A phenylalanine on a helix stands out in this binding site, with more aromatic side chains nearby and a strand running toward the end of the chain. The target was an initiation factor 2 subunit family protein from Thermosipho, possibly a single domain of it, and the binder was a nanobody. All structures and outcomes here were predicted by computation, and none was measured.

Target sequence: MERLKIINDFVNLVKEGSIEVANWILDKFESIDYDTTKILIKDFIFLKPDMSVIRWIEKKLNENLSIAQIKKELNNSLNETLENATKFFNFEASVVTISNSQTLFEFFKKINHKLNIYIPESRPGGEGFTLFEKLSNLHHNIKLINDMEIHKFVQISDYAISSADGILENGDIVNKIGTKLLAITATYYNKPFFVIADKTKYFGQIPKDSIFEIVPKSLITAIIT

Starting nanobody: QVQLQESGGGLVQAGGSLRLSCAASGNTRSIFIMGWYRQAPGKERELVASIILGGSTNYADSVKGRFTISRDNAKNTVYLQMNSLKPEDTAVYYCAAETVTGILTNIDLGGNFDYWGQGTQVTVSS

A model of the two together, with the target as the first chain:
């Protein structure tokens, strides 16, 4: 009964990125018997297999870490990555990004210098609208663009940047569909394509859901972690 | 792998101008910072000017107001416009690039250039 309600609520997390989903899981697990969390995490992996951070949570549960310890490790991993990324990108620039990512939101929030940020709509899912809404209160110039305009805005930008739902052992990444188009476009215009992804993303696997895709490492300038 | 080729050096009288060019080839999308260093005889190599990916520039105090660094992304080329030249500007000028590739953790930023050109002589006569 309680398990079925939690699973139904989890399935309805359709616009959320990997880190948002991870935090939702851990918040729910704070009020759940620990042995039950080890059962539920397997259900969550089955339902969202391409969000590698969920496999990372399972690993931590199998190491018998408390939910509070797992939350702390997740936050520390993200903060280390954001500190490194902020060191690299704390300058004025024009940027094309993609998808709805807590990592990207926190990155843009930490950047003191003014950016021009172009965000494709990412239809039909519309993840770009969600990120645009999140960023609209920040000090940057934010523009929502049509998916067919990616090439136009990459051409006038300094770099393109995304997050990742997983990193494969060979250095390829797994992310939402459209990310490979952004990387290809950046390569064509000789623009760097960067990925910000913390250590919880190293549990990547070949994607099973058609809304995820592999971006080959040959299209990636660097991964900041 | 990045290759850098300087051009535009030469002999010029004090008060004159020169424009140096540095053409980059190879994996140019990995270039994060480009810059110019110079080395006069018996002196250490020193930074003259640099330009970062987003267009922000940095200059040595000795050249501020006289030198301008710029880039043409379409040509993968960086320029150093040198005006009001002085005999003290006489040096070999080197183009340099700092690149970023692979997985980056806890990396020092700036000042550690990975790739260097062959150098071009600038001589300012009094």
């Amino acid at each position: 009964m309680e398990r079925l309600k939690i699973i139904n609520d989890f399935v309805n997390l359709v616009k959320e990125g990997s880190i948002e989903v991870a935090n939702w899981i851990l918040d729910k697990f704070e009020s759940i018997d620990y042995d039950t969390t080890k059962i539920l995490i397997k259900d969550f992996i089955f339902l969202k297999p391409d969000m590698s951070v969920i496999r990372w949570i399972e690993k931590k549960l199998n190491e018998n870490l408390s939910i509070a310890q797992i939350k702390k490790e997740l936050n520390n991993s993200l903060n280390e990555t954001l500190e490194n990324a902020t060191k690299f990108f704390n300058f004025e620039a024009s940027v094309v990004t993609i998808s709805n990512s807590q990592t990207l939101f926190e990155f843009f929030k930490k950047i003191n210098h003014k950016l021009n940020i172009y965000i494709p709509e990412s239809r039909p899912g519309g993840e770009g609208f969600t990120l645009f809404e999140k960023l609209s209160n920040l000090h940057h110039n934010i523009k929502l663009i049509n998916d067919m305009e990616i090439h136009k805005f990459v051409q006038i930008s300094d770099y393109a940047i995304s997050s990742a739902d997983g990193i494969l052992e060979n250095g390829d990444i797994v992310n939402k569909i459209g990310t490979k188009l952004l990387a290809i476009t950046a390569t064509y215009y000789n623009k760097p394509f960067f990925v910000i992804a913390d250590k919880t993303k190293y549990f990547g696997q070949i994607p099973k859901d058609s809304i995820f895709e592999i971006v080959p490492k040959s299209l990636i300038t660097a991964i900041i972690t | 792998q990045v290759q850098l080729q300087e051009s535009g050096g030469g002999l010029v009288q004090a008060g004159g101008s020169l424009r140096l060019s540095c053409a980059a080839s190879g994996n140019t999308r990995s270039i994060f910072i480009m810059g110019w260093y110079r080395q006069a005889p018996g002196k250490e190599r020193e930074l003259v000017a640099s330009i970062i990916l987003g267009g922000s520039t940095n200059y040595a105090d000795s050249v501020k107001g006289r030198f301008t660094i710029s880039r043409d992304n379409a040509k993968n080329t960086v320029y150093l416009q040198m005006n009001s030249l002085k005999p003290e500007d006489t040096a070999v000028y080197y183009c340099a690039a700092e690149t970023v590739t692979g997985i980056l953790t806890n990396i020092d930023l700036g000042g550690n250039f990975d790739y260097w050109g062959q150098g071009t002589q600038v001589t300012v006569s009094s």

Numbering is sequential along each chain and follows no antibody scheme. The phenylalanine, target F88, initially met the binder's CDR1 and CDR3. CDR2 lay against target F91, Y159 and P192, while the CDR3 backbone paired with the target from T221 to T225. Each round mutated the template, the best nanobody so far.

Round 1 made T105S in CDR3, where the threonine rested against target T225. The modelled interface improved, and this became the template. Serine kept the contact, so the contacts leave the gain unexplained.

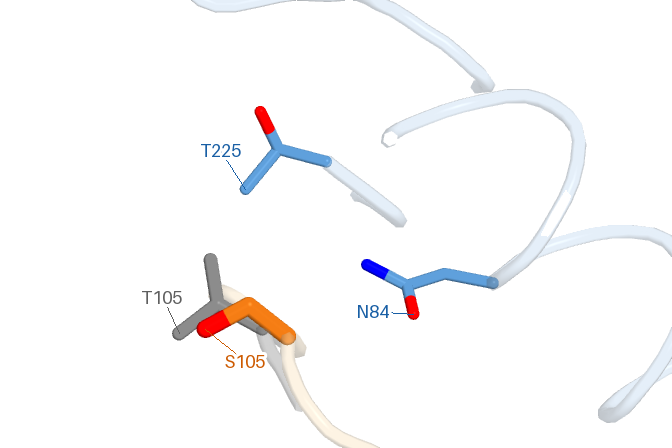
T105S near target N84 and T225, with the old side chain gray, the new one orange and target residues blue. Only one of the repeated predictions is pictured each time, with dashes for its possible hydrogen bonds; a bond that most other predictions lack is treated as absent in the text.

Round 2 tried I103G, removing a CDR3 side chain that lay on target I223. The predicted loss was large, and the binder could not be placed reliably. Glycine probably both surrendered a hydrophobic contact and loosened the backbone that pairs with the target strand.

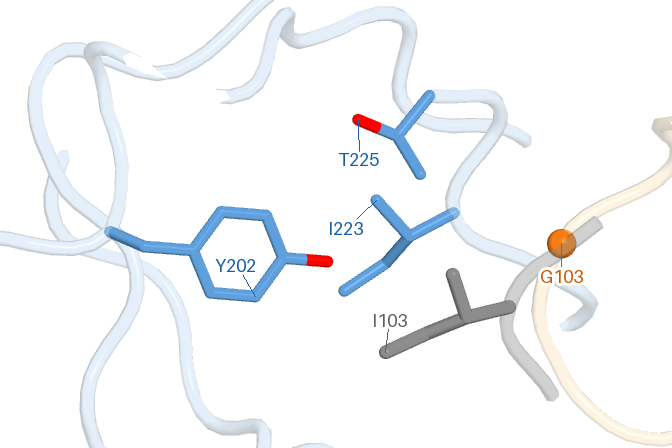
I103G with target Y202, I223 and T225.

Round 3 introduced I107M at a CDR3 isoleucine touching target F88 and I224. Predicted affinity was essentially unchanged, and the template stayed. Methionine made no consistent contact, suggesting that this side chain contributed little at that stage.

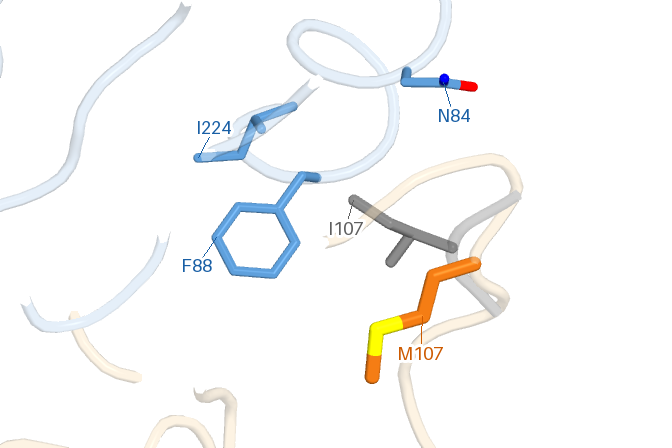
I107M with target N84, F88 and I224.

Round 4 combined F32M/L109V. In CDR1, F32 had contacted target F88 and F91; in CDR3, L109 had contacted F88. The pair was computed to be favorable and was carried forward. Both kept those partners, and M32 also reached target F194, although binder L53 lost that ring and R29 lost a hydrogen bond to target T221. Flexible methionine may fit the aromatic cluster better, but neither mutation was tested alone.

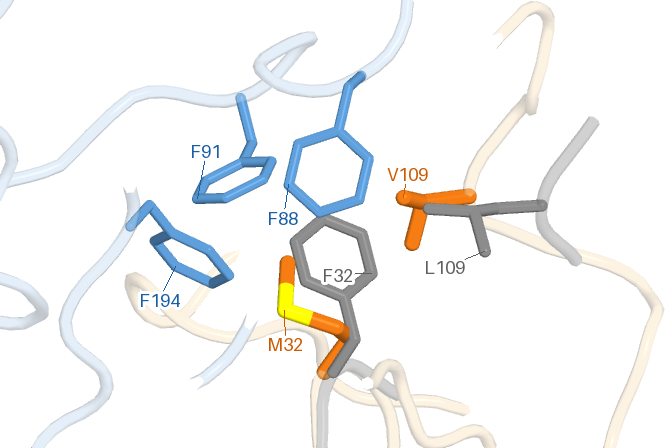
F32M/L109V with target F88, F91 and F194.

In round 5, G54R/V100L replaced a CDR2 glycine that grazed target E92 and D158 and a CDR3 valine seated on target F88 and F194. It scored below the template. R54 formed a salt bridge with D158 and L100 kept both rings, but binder M32 and L53 lost target F91 and Y159, respectively. The added bulk may have disturbed neighboring packing.

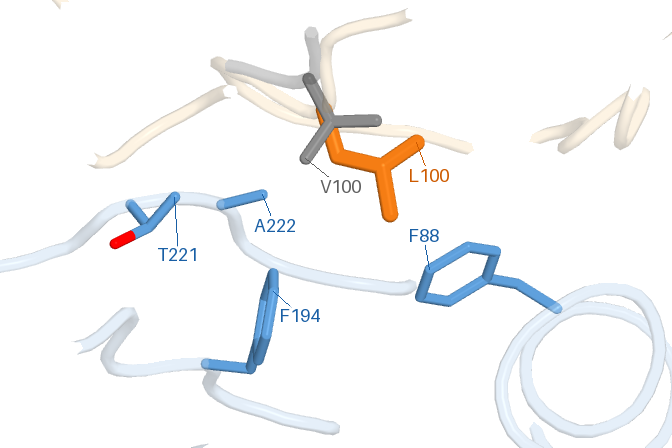
V100L with target F88, F194, T221 and A222.

Round 6 tested V100R/N106M, changing the same valine and a CDR3 asparagine whose backbone hydrogen-bonded to target N84. The modelled interface deteriorated sharply. R100 left the rings, M106 lost the hydrogen bond, and CDR1 and CDR2 contacts with target F91 and Y159 fell away. A charge probably suits this aromatic patch poorly, though methionine may share the blame.

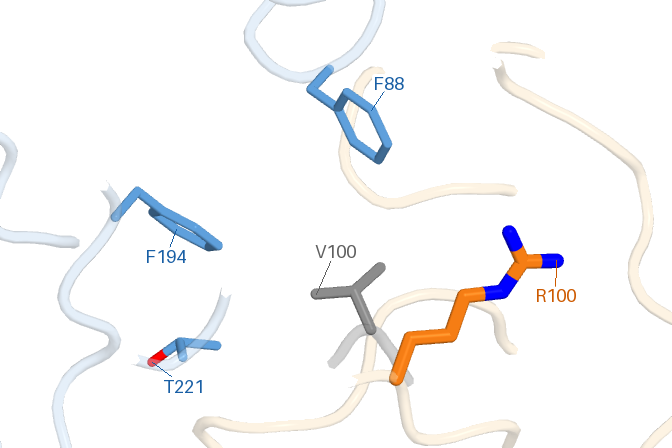
V100R with target F88, F194 and T221.

Round 7 brought T101S/L104Y to CDR3. T101 had only brushed target T221 and A222, whereas L104 leaned on target F88 and A222 and made backbone hydrogen bonds to I223 and T225. The result was a large predicted loss. S101 remained marginal, and Y104 kept the backbone bonds without the packing. The ring may have been too bulky, but its effect was not isolated.

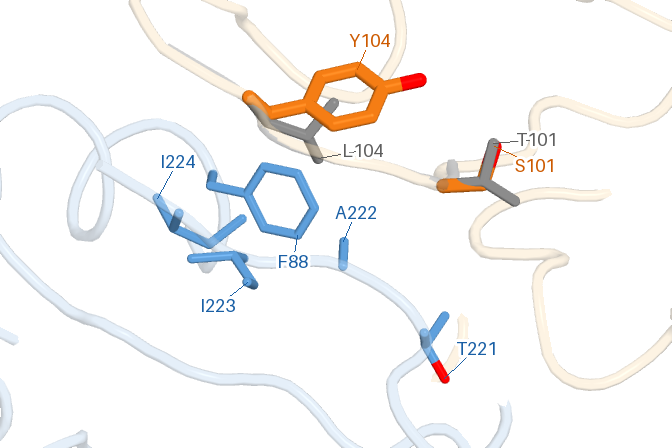
T101S/L104Y with target F88, T221, A222, I223 and I224.

Round 8 applied V100D/L104F to two residues that both touched target F88. This was computed to be strongly unfavorable. The binder shifted, both new residues made only glancing contact, and the backbone bonds at 104 disappeared. Again, a charge at 100 and a ring at 104 were plausible culprits.

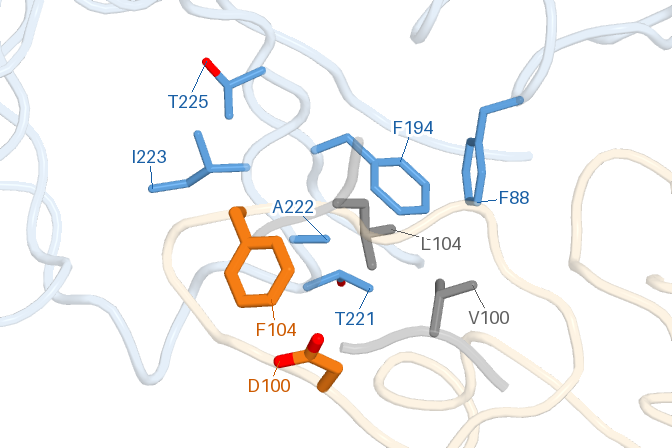
V100D/L104F with target F88, F194, T221, A222, I223 and T225.

Round 9 paired G54R/V109F, at the glycine near target D158 and the valine against target F88. The design scored far below the template. R54 again bridged to D158 and F109 still met F88, so the contacts offer no clear cause. A salt bridge alone evidently did not secure a predicted gain.

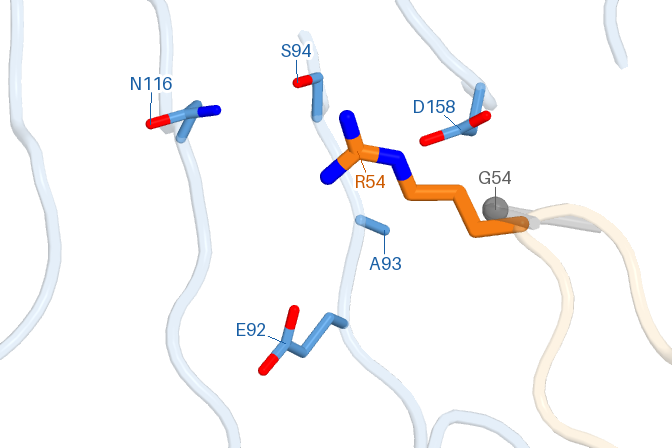
G54R with target E92, A93, S94, N116 and D158.

Round 10 made L104N by itself, replacing the leucine on target F88 and A222. The mutation was expected to reduce affinity. The backbone bonds at 104 survived, but its packing vanished, as did binder V100's contact with target F194 and G102's bond to target T221. A polar amide probably sits badly in these nonpolar surroundings.

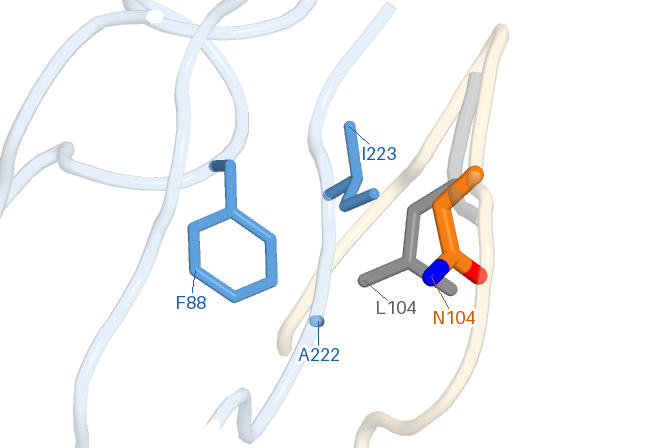
L104N with target F88, A222 and I223.

Round 11 tried N106Y/V109I, at residues that met target N84 through the backbone and target F88 through the side chain, respectively. Predicted affinity fell steeply. I109 retained F88, while Y106 lost its hydrogen bond and binder S105 moved from target T225 to N84. A bulky residue at 106 may distort the loop, as round 6 also hinted, though neither round isolated it.

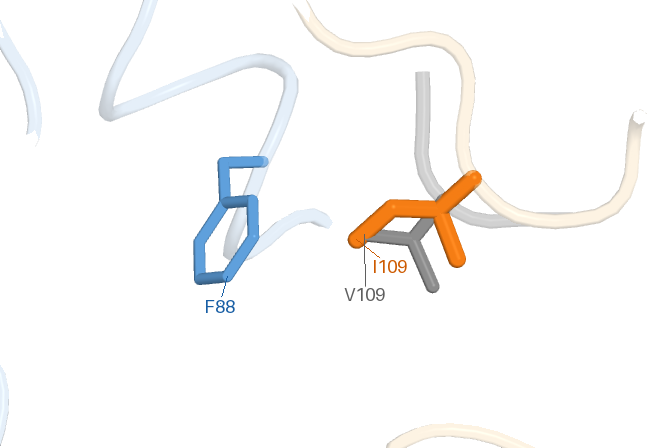
V109I with target F88.

Round 12 joined L104A/D108K in CDR3, changing the leucine on target F88 and A222 and an aspartate that skimmed target K87. The pair was expected to enhance affinity and became the template. A104 kept its backbone bonds while giving up the packing, and binder V100 lost target F194. However, K108 lay along target K87 and N90, and binder S105 gained hydrogen bonds to target N84 and the T225 backbone. Small, nonpolar alanine may let the loop settle where asparagine and the rings could not, but the credit cannot be divided between the mutations.

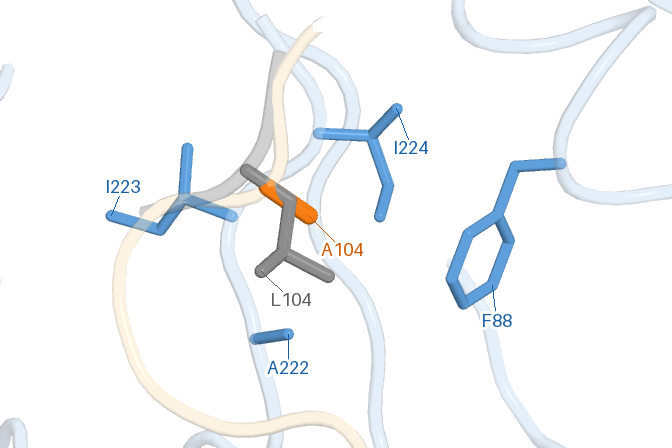
L104A with target F88, A222, I223 and I224.

Round 13 turned to CDR2 with L53V/G54I. L53 had covered target F91, Y159 and P192, while G54 only grazed the surface. The modelled interface deteriorated greatly. I54 reached target F89, F91 and Y159, but V53 had no stable partner and binder G102 lost its bond to target T221. Isoleucine apparently could not stand in for the neighboring leucine.

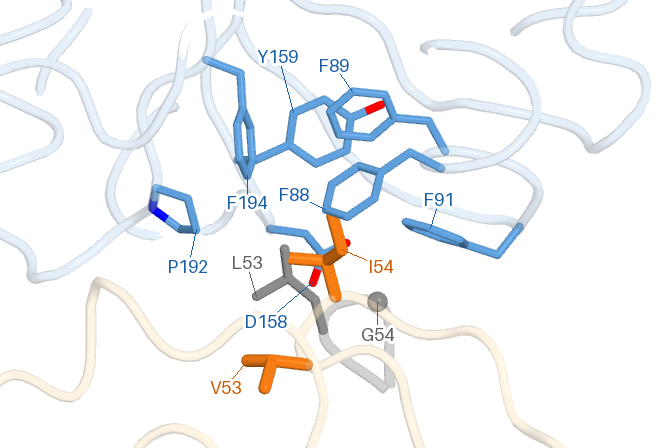
L53V/G54I with target F88, F89, F91, D158, Y159, P192 and F194.

Round 14 put L53E at the same leucine on target F91, Y159 and P192. It scored far below the template, with no trustworthy binding pose. Burying a carboxylate among nonpolar rings, near target D158, would probably be costly.

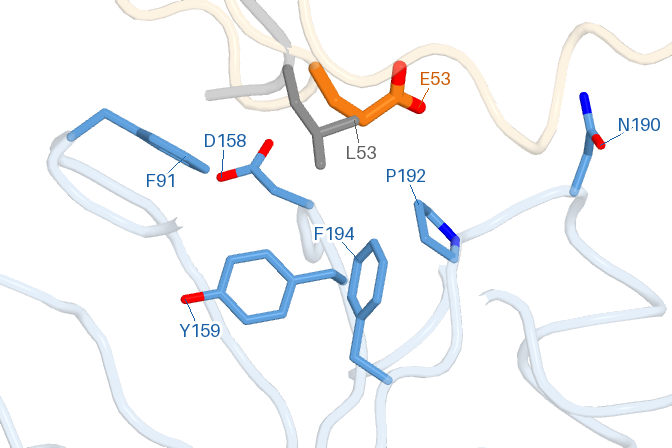
L53E with target F91, D158, Y159, N190, P192 and F194.

Round 15 tested I107L/K108R. I107 had engaged target F88 through both side chain and backbone, and K108 had lain along target K87 and N90. These conservative changes gave a predicted loss. L107 kept only the packing, R108 found no lasting contact, and the hydrogen bonds of binder S105 and N106 to target N84 disappeared. This stretch seems sensitive to side-chain shape.

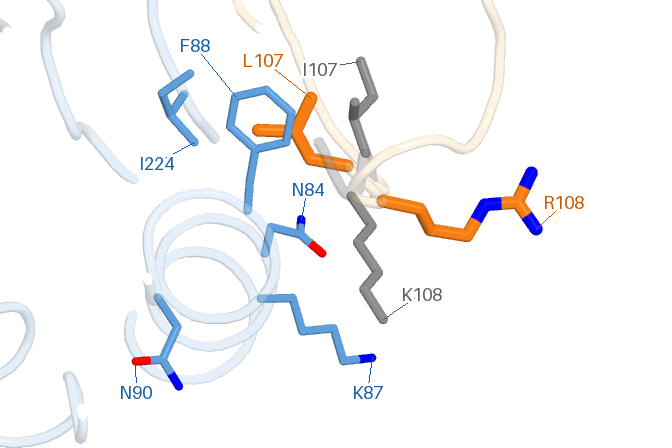
I107L/K108R with target N84, K87, F88, N90 and I224.

Round 16 made S30Y/T101V, in CDR1 and CDR3, at residues only lightly touching target T221, and in T101's case A222. The pair was computed to be highly unfavorable. Y30 settled against T221 and V101 stayed peripheral, while binder N76 lost its hydrogen bond to target N190 and S105 lost its bonds to target N84 and T225. The tyrosine may have nudged the binder out of position.

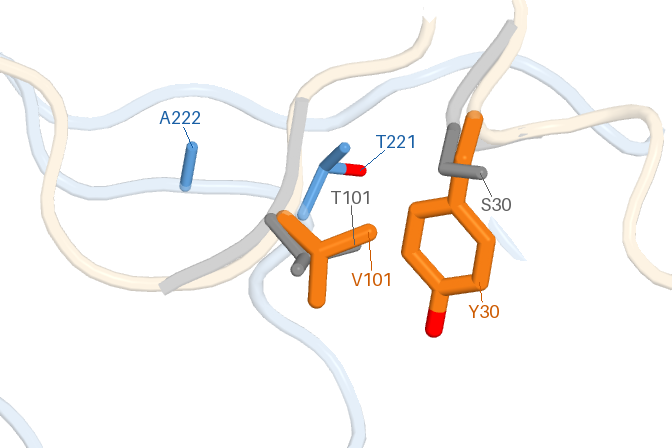
S30Y/T101V with target T221 and A222.

Round 17 examined L53V alone, shortening the leucine on target F91, Y159 and P192. It scored below the template. Valine retained only F91, and the hydrogen bonds of binder S105 were lost. Valine seems too short to span the patch, and the larger predicted loss in round 13 suggests that G54I added harm.

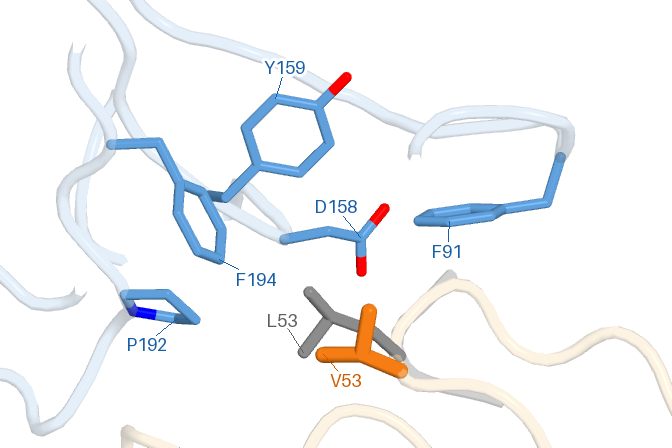
L53V with target F91, D158, Y159, P192 and F194.

The best design was therefore the template from round 12, carrying F32M/L104A/T105S/D108K/L109V. It scored far above the starting nanobody, and its interface was predicted with confidence.

Final nanobody: QVQLQESGGGLVQAGGSLRLSCAASGNTRSIMIMGWYRQAPGKERELVASIILGGSTNYADSVKGRFTISRDNAKNTVYLQMNSLKPEDTAVYYCAAETVTGIASNIKVGGNFDYWGQGTQVTVSS

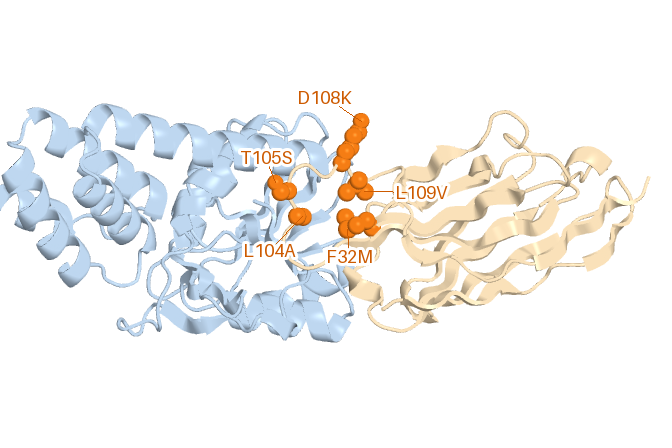
The whole final complex, with the target pale blue, the binder pale orange and side chains that differ from the start as orange spheres.

For this target, the predictions favor nonpolar side chains of moderate size around F88, F91 and F194, supplied by binder M32, I52, V100, I107 and V109, with leucine at 53 spanning target F91, Y159 and P192. They also favor CDR3 backbone pairing with target T221, I223 and T225, supported by isoleucine at 103 and compatible with alanine at 104. At the polar rim, binder S105, N106 and K108 met target N84, K87 and N90, while binder T28, R29 and N76, never mutated, held the region around target T187 and N190.

The predictions most clearly disfavor glycine at binder position 103, glutamate or valine at 53, and asparagine at 104. Charges at 100, rings at 104, and added bulk at 30, 54, 106 or 109 also look best avoided, although that evidence came only from paired mutations.